User: The target is a Coenzyme Q-binding protein COQ10 START domain-containing protein from Vulcanimicrobiota bacterium.

Target sequence: MTEIEIRRQVACPYTRAKELLRDRLQPLADAGASLPQRLSLTFHDRELGKEVEMQFAVARDPMHFDEPWAISWQPEVGGLYPSFHGSLSIRASDTYESARLELHGSYEPPLGAIGKAFDNVLGKHIAEATGARFLDEIASTIEARHLAEEAVKSAGR

Starting nanobody, numbered sequentially: QVQLVESGGGLVQAGGSLRLSCAASESISSFHVMGWFRQAPGPEREFVATIDLIRDTIYYRNSVKGRFTISRDNAKNTVYLQMNNMKPEDTAVYYCAASLGEDVVRPEKFDYWGQGTQVTVSS

Here is the predicted structure of the unmutated complex.
Amino acid sequence: MTEIEIRRQVACPYTRAKELLRDRLQPLADAGASLPQRLSLTFHDRELGKEVEMQFAVARDPMHFDEPWAISWQPEVGGLYPSFHGSLSIRASDTYESARLELHGSYEPPLGAIGKAFDNVLGKHIAEATGARFLDEIASTIEARHLAEEAVKSAGR
Amino acid sequence: QVQLVESGGGLVQAGGSLRLSCAASESISSFHVMGWFRQAPGPEREFVATIDLIRDTIYYRNSVKGRFTISRDNAKNTVYLQMNNMKPEDTAVYYCAASLGEDVVRPEKFDYWGQGTQVTVSS
Repeated sequence: MTEIEIRRQVACPYTRAKELLRDRLQPLADAGASLPQRLSLTFHDRELGKEVEMQFAVARDPMHFDEPWAISWQPEVGGLYPSFHGSLSIRASDTYESARLELHGSYEPPLGAIGKAFDNVLGKHIAEATGARFLDEIASTIEARHLAEEAVKSAGR
Repeated sequence: QVQLVESGGGLVQAGGSLRLSCAASESISSFHVMGWFRQAPGPEREFVATIDLIRDTIYYRNSVKGRFTISRDNAKNTVYLQMNNMKPEDTAVYYCAASLGEDVVRPEKFDYWGQGTQVTVSS
């Protein structure tokens, strides 16, 4: 019921995409940094209200050097939106010429009256849309760096 | 030659507020990342808050999020750090930094530094 799974293809060869993912996340985890992301959420092609800023926290399981990465987010203090806790992995495509980000985990409604008022369908949609935006930001950053690196190689040494 | 000049430091009581300013000698749009680091007595200079000026993405150290706000004014070539609900552990020399590269948190990746401004939070 509260579990979600989100996937995003990454236009970057798997081995390089995995390195770029680590390069992006490791410094944030080491510095104890949060990644804010602004979201404008829609449901059935209709906006659900005003833009919401979410704070993403990244941590690494000591038993897994590269992945899965522990990912959590929560709204600003006192927010009405659900929180999330889960893991981020990167998988190879069939040919290793591209990769796929996978985010697995569960969302938690706010406790108390606010949590009781949440529609399970809307709550799941919010969590999925938030996760999709997070994955899209990560994938786009990897893809942009990969394209820049390929352009340098094509221009010479 | 790029110069970064911090101002706004000083002494504040716990729970109080300060606003730091960092004026750049040239357009801040020429940098990729700009922001604030701090150094307490000891060897480590730690990340506080930075802006990726190209993507307009803001990063905060977890211990300051919700209390500190970084902002910029391109017309004045200035970046600000509004520090609210200050705590004694926020006591440090605060440095403005700027980078031509895309790293947002590692101080060794920043190309330009101010001279620092002392912030002291008394209990």

Every structure and binding outcome here is a computed prediction, not a measurement. What happens in the first trial, with nanobody replacements Y59F, V104P and R106L?

Expert: Predicted binding is weaker, so the starting design remains the parent. There, Y59 in CDR2 rests against target L28 and L35, while in CDR3, V104 grazes L28 and R106 leans on P27. The variant has no reliable pose, leaving the cause unclear.

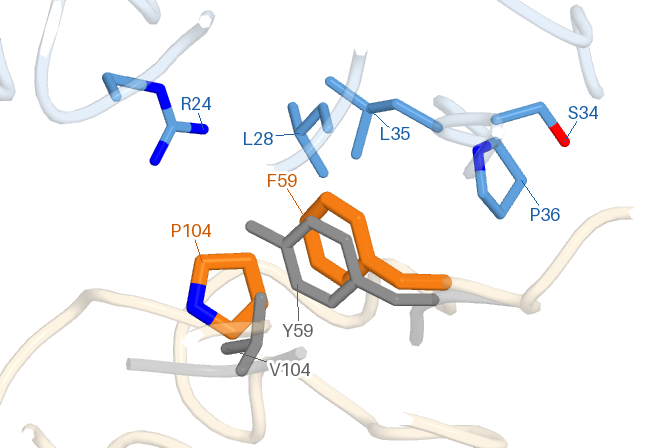
Y59F and V104P near target L28 and L35, with old side chains gray, new ones orange and target residues blue. Only one of the repeated predictions is pictured each time, with dashes for its possible hydrogen bonds; the discussion ignores those that don't recur across predictions.

User: What about I58M, Y59L and E102W?

Expert: This variant is inferior by the score. Binder I58 and E102 only brush target P36 and R145, so losing the Y59 ring is a plausible cause, though no dependable pose emerges to check it.

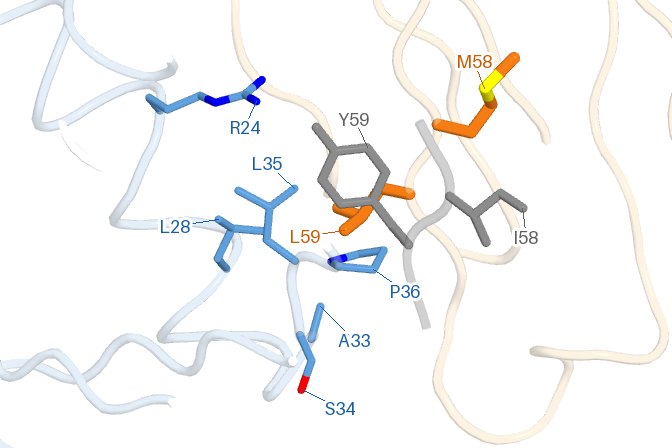
Y59L and I58M near target L28, L35 and P36.

User: And T57L with I58L?

Expert: Predicted binding is stronger, and this becomes the parent. Both CDR2 positions previously just grazed target P36. Now L57 packs against P36 and R38, and the L58 backbone hydrogen-bonds to target E53 and Q55. The backbones of binder R55 and D56 also gain bonds to R38, while framework N62 loses its bond to the S34 backbone. Leucine at 57 may cover the proline and the arginine's hydrocarbon stem better than threonine, seating the loop against these strands, but neither replacement is tested alone.

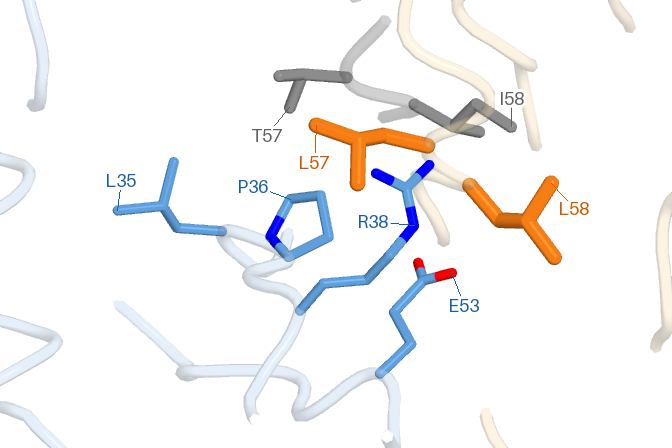
T57L and I58L near target P36, R38 and E53.

User: How do I54T, R55Y and L58R fare?

Expert: The combination is computed to be favorable and is carried forward. Binder R58 keeps the backbone bonds to target E53 and Q55 and adds a salt bridge with E53. Position 55 retains its backbone bond to R38, and position 54 has no lasting contact either way. The new charge pair is the most visible explanation, although removing a positive charge near target R38 could also help.

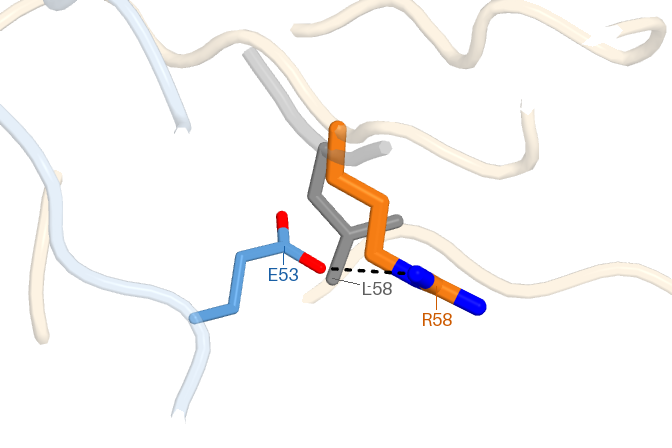
L58R beside target E53.

User: What do V105I and R106H do in CDR3?

Expert: Predicted binding is much weaker, with no trustworthy pose. In the parent, V105 sits against P27 and A31 on a target helix, and R106 also touches P27. An extra carbon may crowd that spot, or histidine may substitute poorly for the long arginine.

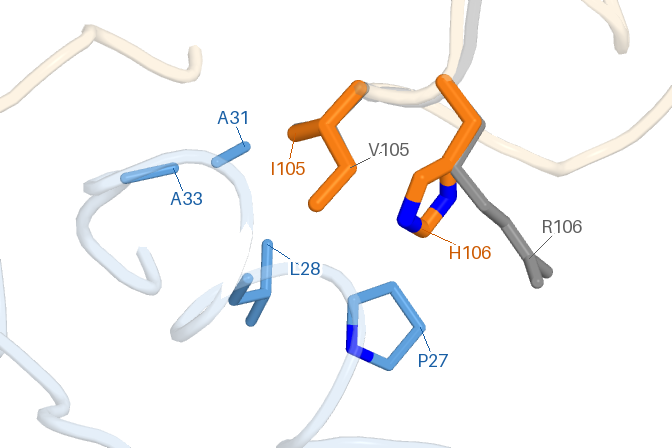
V105I and R106H overlaid on the parent's pose, near target P27, L28 and A31.

User: And L57F with Y59D?

Expert: By the score, the pair is far inferior. The parent's L57 covers target P36 and R38, and its Y59 now lies against L28 and P36. The variant cannot be placed reliably, but aspartate would put a charge on a nonpolar patch, and phenylalanine may fit differently from leucine.

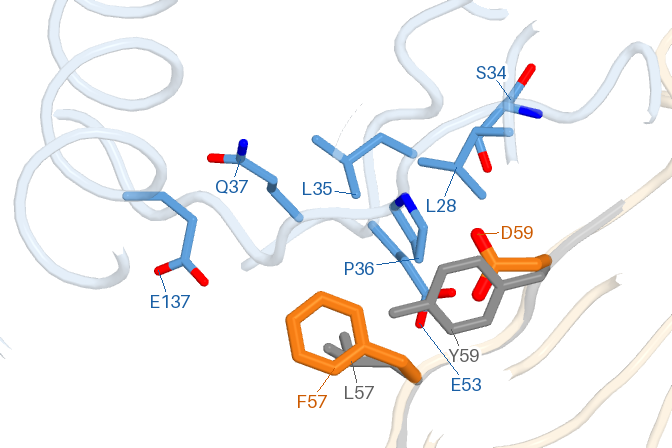
L57F and Y59D overlaid on the parent's pose, near target L28 and P36.

User: What comes of Y55F, D56Y and Y59W?

Expert: They are computed to be strongly unfavorable, and the pose is uncertain. Binder positions 55 and 56 hold target R38 through their backbone, which new side chains could disturb indirectly. Tryptophan may also be too bulky for Y59's place against L28 and P36.

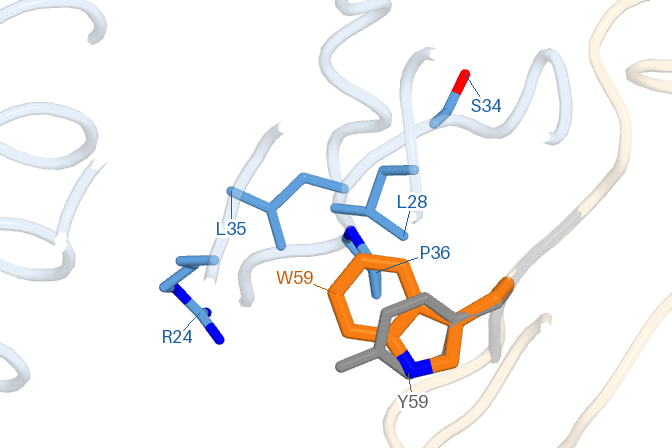
Y59W overlaid on the parent's pose, near target L28, L35 and P36.

User: What about Y55N, Y59E and R106K?

Expert: Predicted binding is again far weaker, without a credible pose. The replacements touch the parent's contacts with target R38, L28, P36 and P27. Lysine preserves the charge at 106, but glutamate at 59 seems a poor partner for leucine and proline.

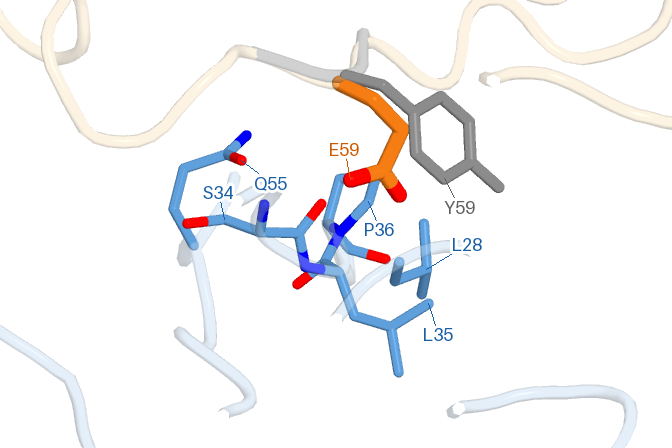
Y59E overlaid on the parent's pose, near target L28 and P36.

User: And Y59F with R106S?

Expert: The result is markedly inferior by the score, and no pose is dependable. Phenylalanine keeps the ring that meets target L28 and P36 but drops the hydroxyl, while serine has little reach toward P27. Either loss could matter.

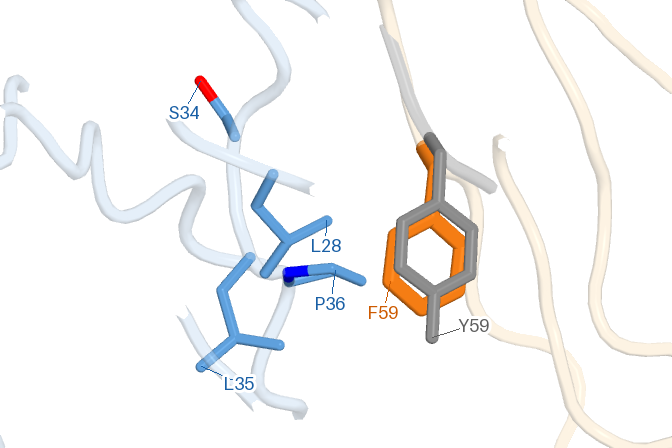
Y59F near target L28, S34, L35 and P36.

User: How does the trial with Y55F and V105P go?

Expert: Predicted binding weakens sharply, leaving no reliable pose. Binder Y55 bonds to target R38 through its backbone, which phenylalanine could also do. That casts more suspicion on proline, which may reshape CDR3 where V105 meets P27 and A31.

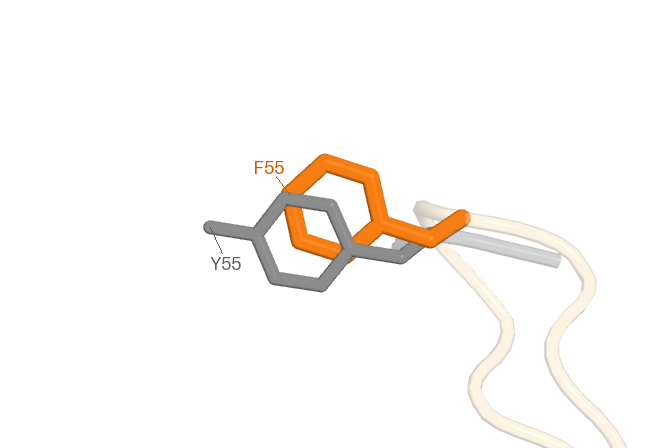
Y55F overlaid on the parent's pose, with no target residue close enough to draw.

User: What happens with D56N and V104P?

Expert: This design is superior by the score and becomes the parent. Binder N56 keeps the backbone bond to target R38, and P104 has no steady contact where valine grazed L28. The contacts do not explain the gain. Proline might stiffen CDR3 usefully, and its presence here suggests it was not the sole problem in the first trial.

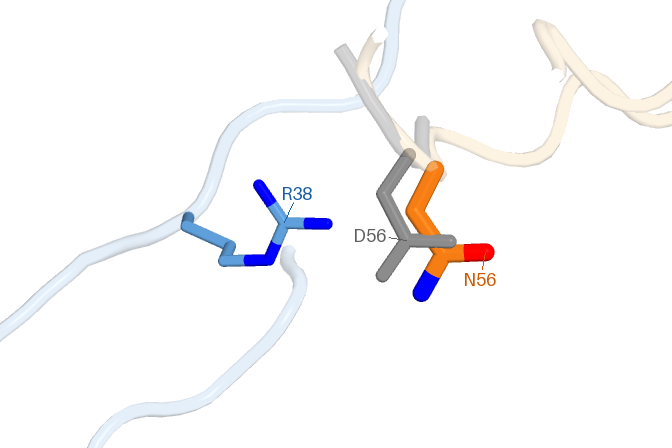
D56N beside target R38.

User: And N56D, Y59L and V105H?

Expert: These are computed to be very unfavorable, with no settled pose. Aspartate at 56 served in earlier parents, so the likelier causes are losing the ring against target L28 and P36 or placing polar histidine against P27 and A31.

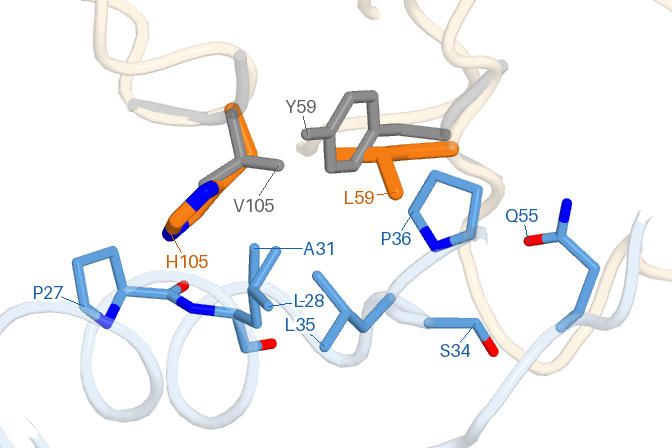
V105H and Y59L overlaid on the parent's pose, near target P27, L28, A31 and P36.

User: What about R58I, Y59I and D103Y?

Expert: Predicted binding is far weaker. No convincing pose appears, but isoleucine at 58 cannot form the salt bridge with target E53, and at 59 it lacks tyrosine's broad face for L28 and P36. The parent's D103 only skims P27.

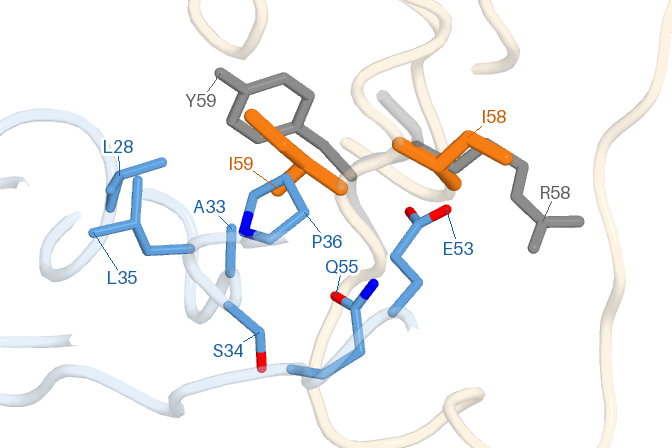
Y59I and R58I overlaid on the parent's pose, near target L28, P36 and E53.

User: How do L57M, E102Q and V105W compare?

Expert: They leave the design far inferior by the score, with its placement unresolved. Binder E102 has no stable contact in the parent. Tryptophan may overfill valine's spot by target P27 and A31, and flexible methionine may cover P36 and R38 less well than leucine.

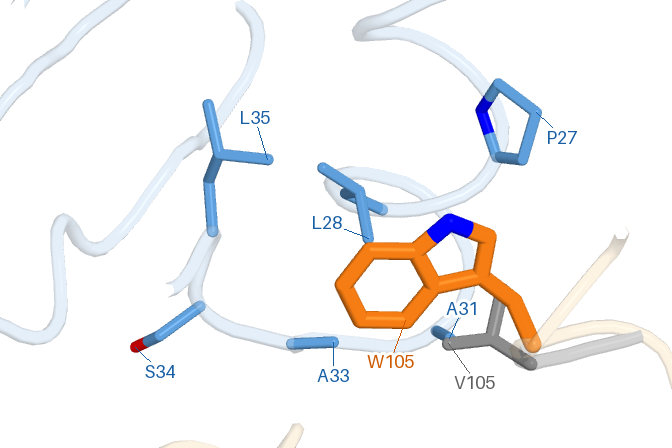
V105W overlaid on the parent's pose, near target P27, L28 and A31.

User: And N56D with L57D?

Expert: The pair is computed to be strongly unfavorable. Both aspartates form salt bridges with target R38, and D56 keeps the backbone bond, but L57's packing on P36 and R38 disappears. Since earlier parents carry D56, losing leucine is the likelier main cost. Charge pairs must give up bound water, and here they apparently cannot make up for the nonpolar contact.

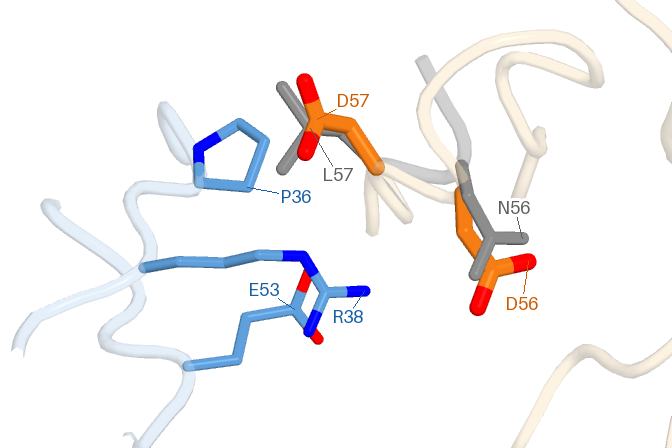
L57D and N56D near target P36 and R38.

User: What about N56E and L57Q?

Expert: Predicted binding is much weaker, and the pose is unreliable. The parent's N56 bonds to target R38 and its L57 packs on P36 and R38. Polar glutamine may serve that surface poorly, though glutamate could share the blame.

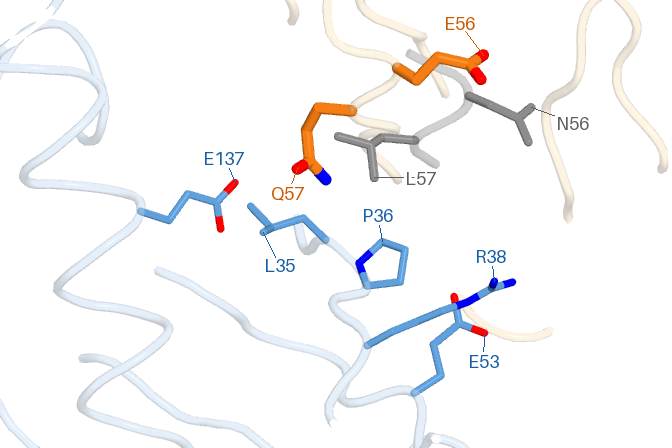
L57Q and N56E overlaid on the parent's pose, near target P36 and R38.

User: Which design is best overall, and what does this target want from a binder?

Expert: The best carries I54T, R55Y, D56N, T57L, I58R and V104P. Its predicted binding is far stronger than the starting design's, with moderate confidence in the interface.

Final sequence: QVQLVESGGGLVQAGGSLRLSCAASESISSFHVMGWFRQAPGPEREFVATIDLTYNLRYYRNSVKGRFTISRDNAKNTVYLQMNNMKPEDTAVYYCAASLGEDPVRPEKFDYWGQGTQVTVSS

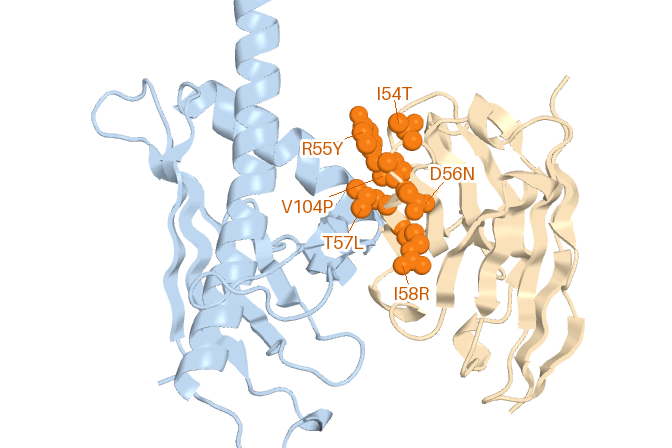
The final complex, with the target pale blue, the binder pale orange and side chains that differ from the start as orange spheres.

The predictions favor a CDR2 seated against the target's strands, with leucine at 57 covering P36 and R38, arginine at 58 pairing with E53, and tyrosine at 59 against L28 and P36. Backbone hydrogen bonds from binder positions 55, 56 and 58 reach R38, E53 and Q55. In CDR3, the predictions favor keeping compact V105 against target P27 and A31, and long R106 against P27, while neighboring position 104 accepts proline. Framework residues F47, Y60, R61, N62 and K65 engage target A31 through S34, with K65 also touching Q55, but none is varied.

The predictions argue against trading L57's packing for a charged or polar side chain, even when salt bridges result. Every variant that replaces Y59, V105 or R106 also fares worse, including those with conservative replacements. Because replacements always come in groups, these preferences remain inferences about individual positions.